The binder covers a surface of NADPH-dependent FMN reductase where helices, loops and short stretches of strand meet, mixing nonpolar side chains with polar and charged ones. It is a helical minibinder of 92 residues.

Target sequence: MEKNRKIVGLCGSLRKGSYNAMLLKVAGSLIPKDIEFETVSFEDVPVYNEDHDLPQVEERPASVVKFRNALATADAFIIVSPEYNYSIPGGLKNAIDWASRGKDSPLMHKPVALMGATQGMWGTVRMQNAFSPVFTFLNMNPVLQPEVLIAQAQNKFDDNGNLNDEKTISIIQKKIDNLISASKV

Starting binder: MTPEERAAHARTRAENIRALRALLEYDDDFTPAQRRLFELHLANAEANRPGADDPEVLDAYQRVIDETTDPEDRAAAIRDFQHMLRKYGIRR

This is the structural model for those sequences.
Amino acid sequence: MEKNRKIVGLCGSLRKGSYNAMLLKVAGSLIPKDIEFETVSFEDVPVYNEDHDLPQVEERPASVVKFRNALATADAFIIVSPEYNYSIPGGLKNAIDWASRGKDSPLMHKPVALMGATQGMWGTVRMQNAFSPVFTFLNMNPVLQPEVLIAQAQNKFDDNGNLNDEKTISIIQKKIDNLISASKV
Amino acid sequence: MTPEERAAHARTRAENIRALRALLEYDDDFTPAQRRLFELHLANAEANRPGADDPEVLDAYQRVIDETTDPEDRAAAIRDFQHMLRKYGIRR
């Protein structure tokens, strides 16, 4: 009743000042004020190793537990990512692998909005396609439309990280509105 | 081809069609060569034709490369073309 819905955001780029960090910030600013938004970093999540996972150990690494707990607060996710080698960045995928483990996975069955920005012409299309089997395995509910594929990001974000292209803002807003609608179920 | 393989191919094609339409619809900054390339890819995907066998696609990639003056953007365009050629087993 009084619990506000919460959206958790992940940025696939760890690089400071990346266009995808800017995109995630813009997406967060478009979320209605009555919905909580938190960005969560995976920078200190170690490489997945089954020897360090249940049931081989009694507790997962502390940074993994902290990361999974932060994700568990979310009613829905926003994932904003660059395209590395035509695919999902290794660090992001690794963090998702840790979060996917167990029947208590905080990702399982959750709505998700996937977005991406690149300086090139493809707008992260191949990265977003690579997520399809991941979302299928986790039985996540991805918002399919509109696609947020920001090509030529250097022409759309200003030096302060503001997105001034009204058409692009409108598409991001629509994607977020659809994510919020999916999260009500 | 198994039913599962057919379903996976159909999902991938549908995803590509949606993505190509989105790129063409909302990005007004594409050059005519870049736009032509996406239009050819969309047409081939909608017709269920392999894009790599289309000589207009090959010419469109080369034109995007030739018209790109920024060195980093040009290198990225060359990598995109090389990726397409390797994916379909074409040597250039």
């Amino acid at each position: 009743m009084e619990k506000n819905r919460k959206i958790v955001g992940l940025c696939g780029s760890l690089r400071k000042g990346s266009y995808n960090a800017m995109l995630l910030k813009v997406a967060g600013s478009l979320i209605p004020k009555d919905i909580e938004f938190e960005t969560v970093s995976f920078e200190d999540v170690p490489v997945y190793n089954e020897d360090h996972d249940l049931p081989q150990v009694e507790e997962r690494p502390a940074s993994v537990v902290k990361f999974r707990n932060a994700l568990a607060t979310a009613d829905a996710f926003i994932i904003v990512s660059p395209e590395y080698n035509y695919s999902i960045p290794g660090g992001l995928k690794n963090a998702i692998d840790w979060a996917s483990r167990g029947k208590d996975s905080p990702l399982m069955h959750k709505p998700v909005a996937l977005m991406g920005a690149t300086q090139g012409m493809w707008g992260t299309v191949r990265m977003q396609n690579a997520f399809s089997p991941v979302f299928t395995f986790l039985n996540m509910n991805p918002v399919l439309q509109p696609e947020v594929l920001i090509a030529q990001a250097q022409n759309k974000f200003d030096d302060n990280g503001n997105l001034n292209d009204e058409k692009t803002i409108s598409i991001i807003q629509k994607k977020i509105d659809n994510l919020i609608s999916a999260s009500k179920v | 081809m198994t039913p599962e393989e057919r379903a996976a191919h159909a999902r991938t094609r549908a995803e590509n069609i949606r993505a190509l339409r989105a790129l063409l619809e909302y990005d007004d900054d594409f050059t005519p060569a870049q736009r032509r390339l996406f239009e050819l890819h969309l047409a081939n995907a909608e017709a269920n034709r392999p894009g790599a066998d289309d000589p207009e696609v090959l010419d469109a990639y080369q034109r995007v490369i030739d018209e790109t003056t920024d060195p980093e953007d040009r290198a990225a365009a060359i990598r995109d073309f090389q990726h397409m050629l390797r994916k379909y087993g074409i040597r250039r």

All structures and outcomes here are computed predictions, and none has been checked by experiment. Each candidate is made from, and compared with, the best design so far, called the parent. Mutated residues always belong to the binder, and the partners they contact belong to the target.

The first candidate changes tyrosine 26 to methionine and phenylalanine 30 to proline. Tyr26, in helix 1, hydrogen-bonds to the target's Leu149 backbone and rests against Leu149, Lys167 and Ile171. Phe30, in the following loop, covers Met121, Ala151 and Gln152. Predicted binding is reduced, and no reliable bound arrangement emerges. Losing both aromatic rings, or constraining the loop with proline, may be responsible.

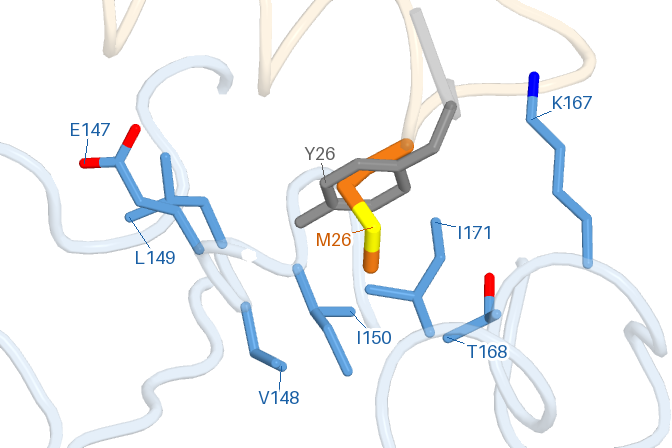
Tyrosine 26 to methionine near target Leu149, Lys167 and Ile171, with the old side chain gray, the new one orange and target residues blue. In every panel, a dashed line is a polar contact in that particular model; the discussion ignores those that don't recur across predictions.

Next come asparagine 16 to histidine and aspartate 73 to glutamine. Asn16, in helix 1, hydrogen-bonds to Asn129, while Asp73, in helix 4, grazes Gln154. The pair is expected to enhance affinity and becomes the parent. His16 only brushes Trp122, Val125 and Asn129, and Gln73 sits lightly against Gln119 and Gln154, so the contacts do not explain the gain.

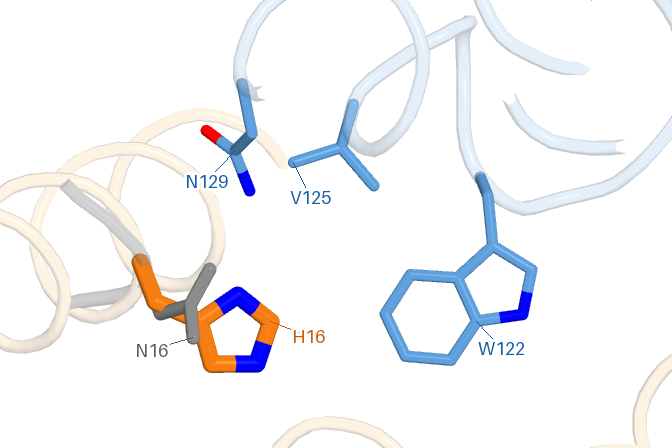
Asparagine 16 to histidine beside target Trp122, Val125 and Asn129.

Alanine 76 to aspartate puts a charge at a helix 4 position with no lasting target contact. Predicted binding is essentially unchanged, and alanine stays. The aspartate just reaches Gly120 and Met121, neither of which offers an opposite charge.

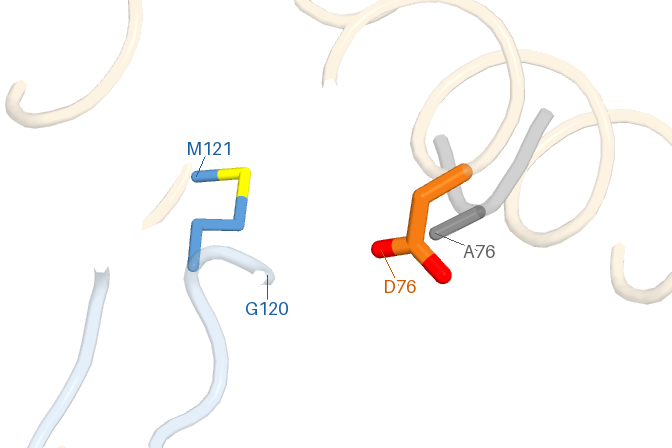
Alanine 76 to aspartate near target Gly120 and Met121.

Arginine 18 to tryptophan is paired with glutamine 73 to tyrosine. Arg18, in helix 1, lies against Gln145 and forms a salt bridge with Glu147; Gln73 skims Gln119 and Gln154. The calculation disfavors this candidate. Tyr73 settles against Gly120, Met121 and Gln152, but Trp18 finds no stable partner and the binder shifts. Its Tyr26 gains packing, while its Glu15 and Glu25 lose hydrogen bonds and its Leu23 leaves target Leu149. The bulky rings may fit poorly in the original orientation.

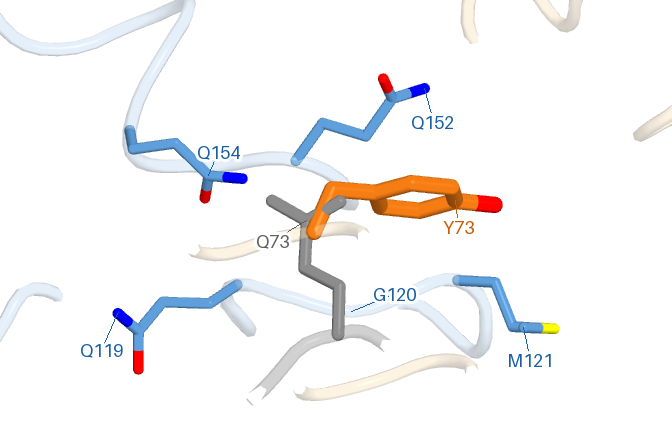
Glutamine 73 to tyrosine among target Gly120, Met121, Gln152 and Gln154.

Another candidate changes arginine 18 to alanine and leucine 23 to phenylalanine, both in helix 1. Arg18 pairs with Glu147, and Leu23 nestles against Trp122 and Leu149. These mutations are predicted to destabilize the complex. The binder cannot be placed with confidence, so crowding by the larger ring is only a possible cause.

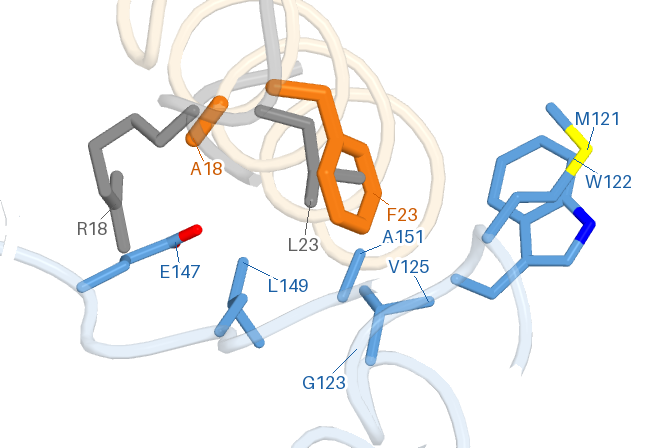
Leucine 23 to phenylalanine and arginine 18 to alanine, with target Trp122, Glu147 and Leu149.

On its own, arginine 18 to asparagine replaces the side chain that meets Gln145 and Glu147 with a short, neutral one. Predicted binding is about the same, and the parent is kept. Asn18 makes only faint contact with those residues, but the backbone of the binder's Ala19 gains a hydrogen bond to Glu147, which may offset the lost salt bridge.

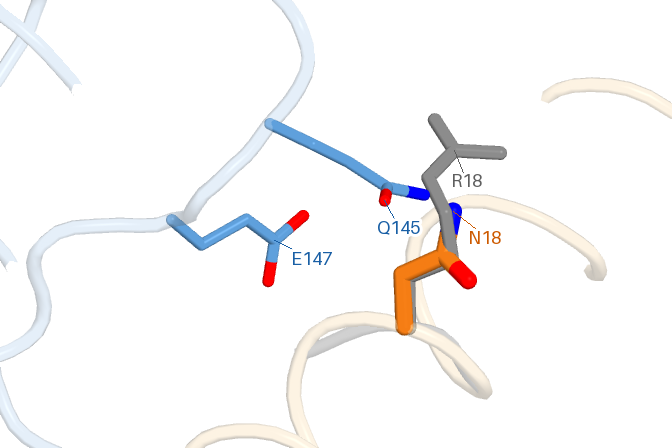
Arginine 18 to asparagine beside target Gln145 and Glu147.

In helix 2, glutamine 34 to phenylalanine accompanies phenylalanine 38 to serine. Gln34 leans on Met121 and hydrogen-bonds to Gln152, while Phe38 covers Met121 and Trp122. This candidate is predicted to bind far more weakly, and it yields no dependable structure of the complex. Serine probably leaves the nonpolar patch uncovered, and a ring one helical turn away apparently cannot compensate.

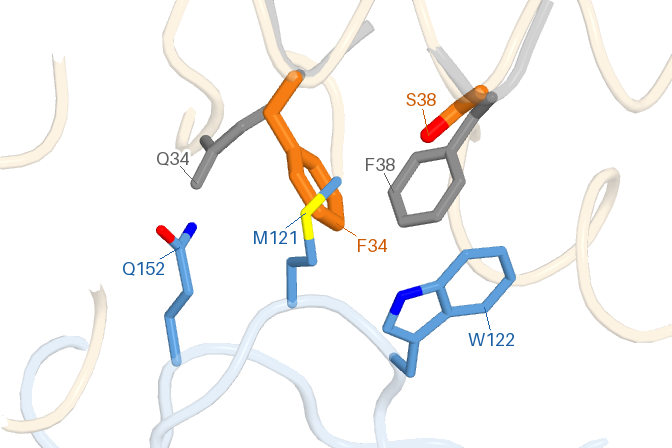
Glutamine 34 to phenylalanine and phenylalanine 38 to serine, overlaid on the parent's pose near target Met121, Trp122 and Gln152.

Back in helix 1, histidine 16 to asparagine is combined with leucine 20 to tyrosine. His16 brushes Trp122, Val125 and Asn129, and Leu20 rests on Trp122. Predicted binding is greatly improved, and both mutations are carried forward. Asn16 regains its hydrogen bond to Asn129 and the binder's Arg18 adds packing against Glu147. Yet Tyr20 only grazes Trp122, and binder residues Leu23, Gln34 and Leu37 lose contacts, so the size of the gain is not readily explained.

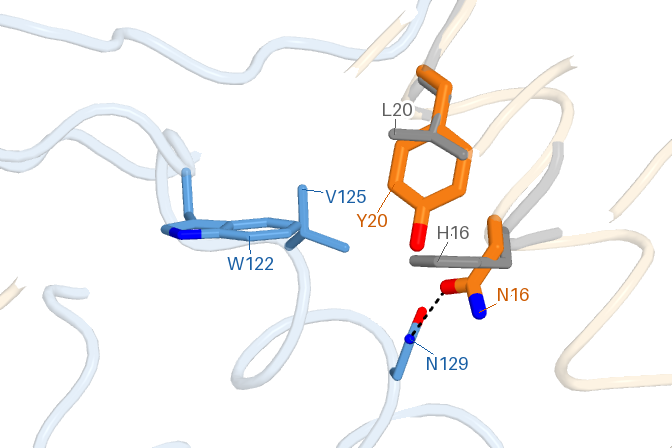
Histidine 16 to asparagine and leucine 20 to tyrosine, with target Trp122, Val125 and Asn129.

Arginine 18 to histidine and aspartate 28 to glutamate both alter salt-bridging residues: Arg18 pairs with Glu147, and Asp28, in the loop, with Lys167. The combination is expected to reduce affinity sharply. His18 hydrogen-bonds to Gln145, Glu28 has no steady partner, and the binder's Arg79 loses its backbone hydrogen bond to Tyr86. Since asparagine was tolerated at 18 in the previous parent, the longer acid at 28, or losing both bridges together, may be the larger problem.

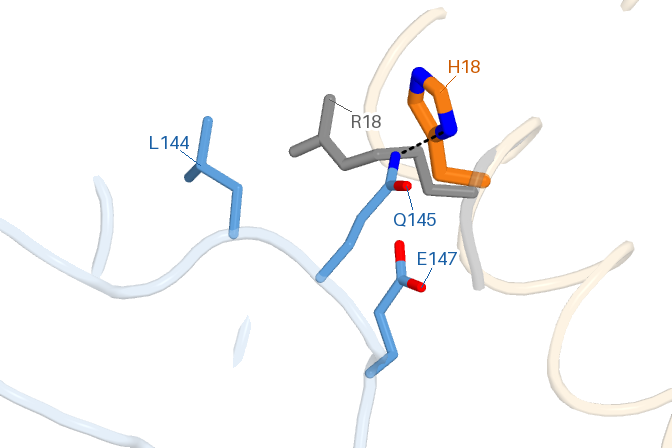
Arginine 18 to histidine near target Leu144, Gln145 and Glu147.

The next candidate changes glutamate 25 to arginine and histidine 41 to tyrosine. Glu25, in helix 1, lightly contacts Lys167; His41, in helix 2, lies against Trp122. The pair is disfavored by the calculation. Arg25 forms a salt bridge with Glu147 and a backbone hydrogen bond to Lys167, and Tyr41 stays on Trp122. However, the binder loses Arg18's packing against Glu147 and the hydrogen bonds from Arg79 to Tyr86 and Asp80 to Trp122, which may outweigh those additions.

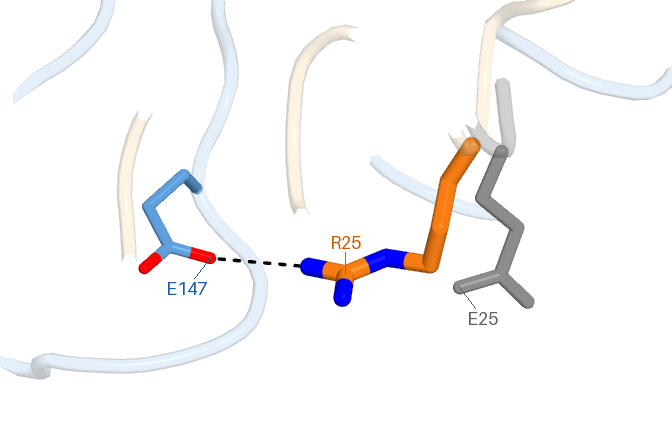
Glutamate 25 to arginine beside target Glu147.

Phenylalanine 30 to threonine comes with aspartate 80 to asparagine. Phe30 covers Met121, Ala151 and Gln152, while Asp80, in helix 4, hydrogen-bonds to Tyr86 and Trp122 and pairs with the charge of Arg126. Weaker binding is predicted. Thr30 scarcely reaches Gln152, and Asn80 contacts Trp122 and hydrogen-bonds to Arg126 without a salt bridge. The binder's Asp29 gains a bridge to Lys156, but its Asp28 nears the like-charged target Asp165. Lost packing and poorer charge pairing could both contribute.

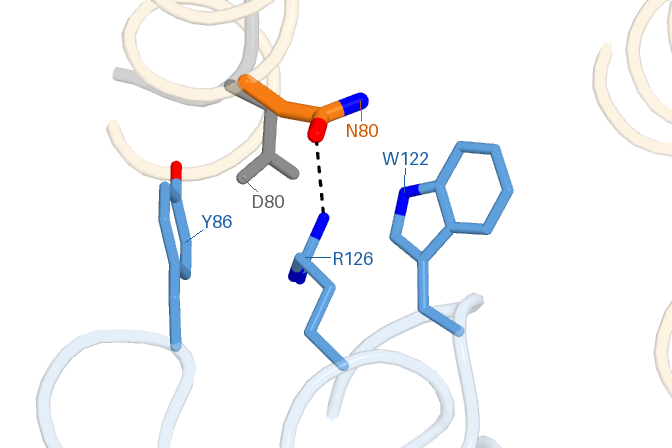
Aspartate 80 to asparagine among target Tyr86, Trp122 and Arg126.

Glutamine 34 to valine is then tried with alanine 76 to aspartate. Gln34 leans on Met121, and Ala76 has no regular partner. The mutations are predicted to destabilize the complex. Val34 still meets Met121, Asp76 grazes Gly120, and the binder's Arg79 loses its bond to Tyr86. Because the aspartate alone made little difference earlier, suspicion falls on valine, whose branched side chain suits helices poorly.

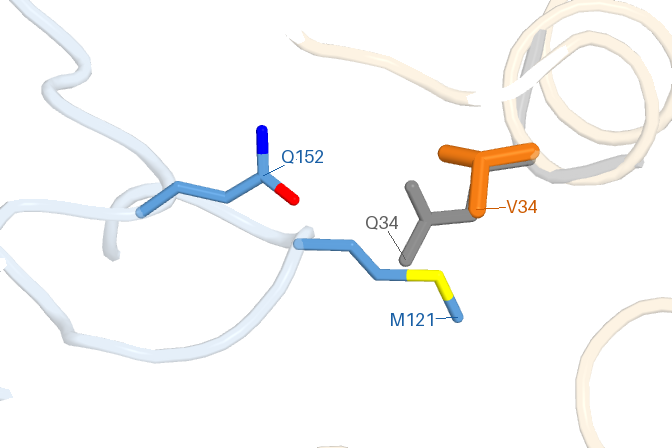
Glutamine 34 to valine beside target Met121 and Gln152.

Glutamate 15 to phenylalanine replaces a helix 1 residue that hydrogen-bonds to Ser132. This candidate is predicted to bind more tightly and becomes the parent. The ring lies across Val125, Gln128, Asn129 and Glu147. Nearby, the binder's Arg18 gains a hydrogen bond to the Leu144 backbone, and its Ala19 trades Val125 for Leu149. Broad packing seems to be worth more here than the old hydrogen bond, and removing an acid near target Glu147 may also help.

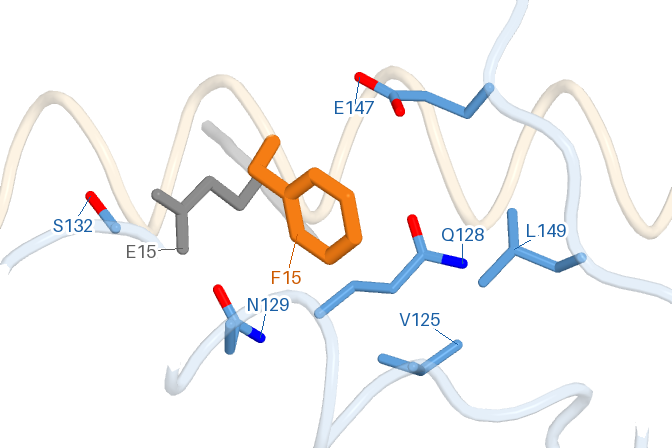
Glutamate 15 to phenylalanine with target Val125, Gln128, Asn129, Ser132 and Glu147.

Aspartate 29 to threonine is joined by histidine 41 to asparagine. Asp29, in the loop, skims Gln152, Asn155 and Lys156, and His41 rests on Trp122. The calculation favors the pair, and both are kept. Thr29 hydrogen-bonds to Gln152 through backbone and side chain, and the binder's Gln34 regains its bond to the same residue, while Asn41 only brushes Trp122. The network around Gln152 is a plausible cause, although neither mutation is tested alone.

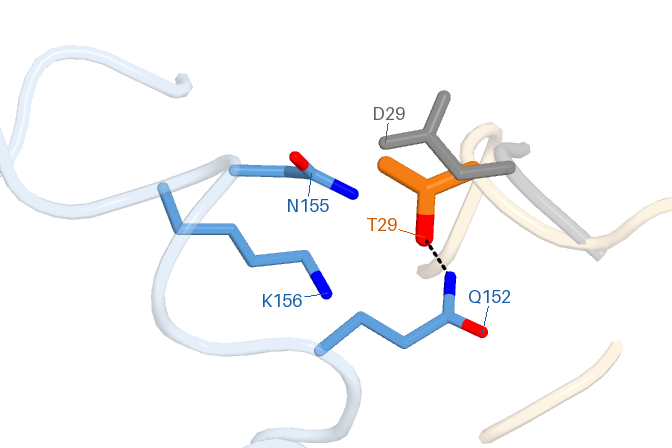
Aspartate 29 to threonine near target Gln152, Asn155 and Lys156.

Leucine 23 to methionine lengthens a side chain that sits against Leu149. Predicted affinity hardly moves, so leucine remains. Met23 reaches Trp122 as well as Leu149, but the cost of ordering a more flexible chain may cancel the benefit.

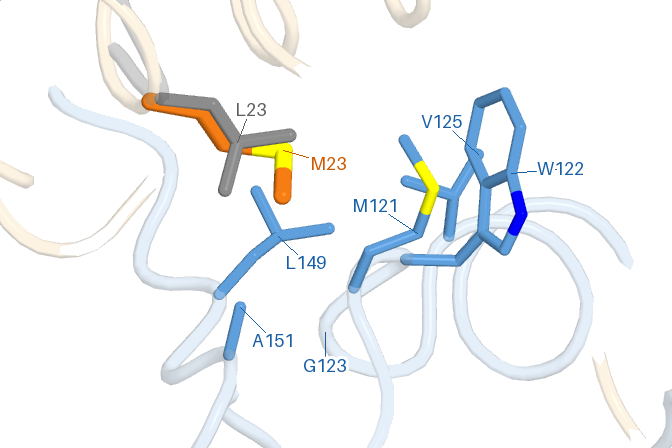
Leucine 23 to methionine near target Trp122 and Leu149.

Tyrosine 26 to glutamate is combined with phenylalanine 38 to isoleucine. Tyr26 lies along Lys167 and Ile171, and Phe38 covers Met121 and Trp122. The pair is expected to reduce affinity. Glu26 retains only Ile171, while Ile38 keeps the same partners. Other binder residues gain packing around Met121 and Trp122, but Leu23 leaves Leu149, Asp28 loses its bridge to Lys167 and Thr29 its backbone bond to Gln152. The rings may help hold the loop in position.

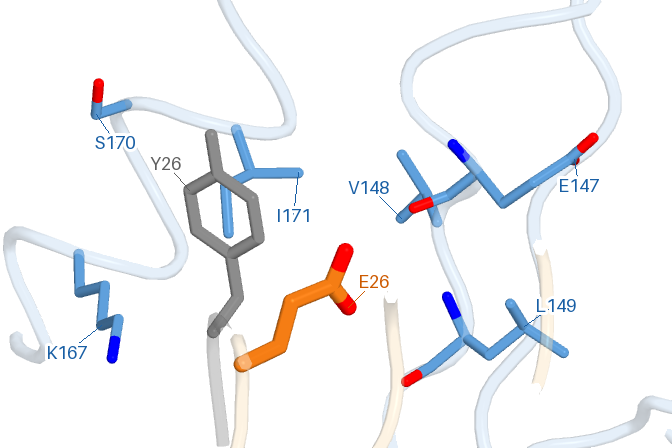
Tyrosine 26 to glutamate near target Leu149, Lys167 and Ile171.

The best design overall differs from the start by glutamate 15 to phenylalanine, leucine 20 to tyrosine, aspartate 29 to threonine, histidine 41 to asparagine and aspartate 73 to glutamine. It is predicted to bind far more tightly than the starting binder, with a confidently modelled interface.

Its sequence: MTPEERAAHARTRAFNIRAYRALLEYDDTFTPAQRRLFELNLANAEANRPGADDPEVLDAYQRVIDETTDPEQRAAAIRDFQHMLRKYGIRR

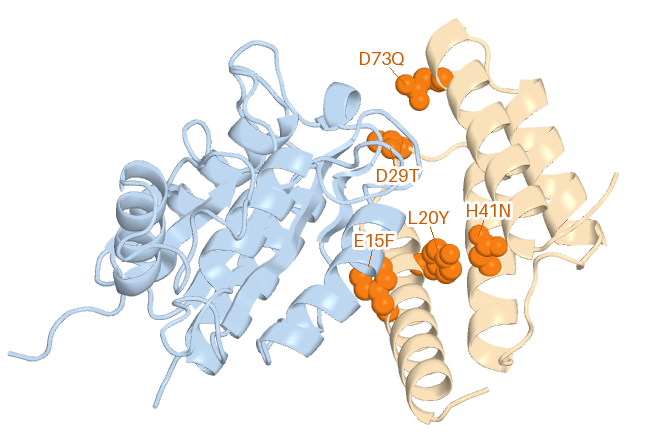
The final complex, with the target pale blue, the binder pale orange and side chains that differ from the start as orange spheres.

Against this target, the predictions favor aromatic packing supported by well-placed polar groups. The binder's Phe15, over target Val125 and its neighbors, has the most direct support. Paired mutations suggest keeping Tyr26 against Lys167 and Ile171, Phe30 against Met121, and Phe38 against Met121 and Trp122, as well as Asn16 together with Tyr20. Position 23 accepts leucine or methionine beside target Leu149.

Among polar contacts, the favored design has Thr29 and Gln34 hydrogen-bonding to target Gln152, with aspartates at 27, 28 and 80 facing target Lys156, Lys167 and Arg126. Arg18 suits target Glu147, though asparagine is tolerated. The predictions argue against combinations that strip out the interface rings, lengthen Asp28 or neutralize Asp80, and against adding a new contact at the expense of established ones.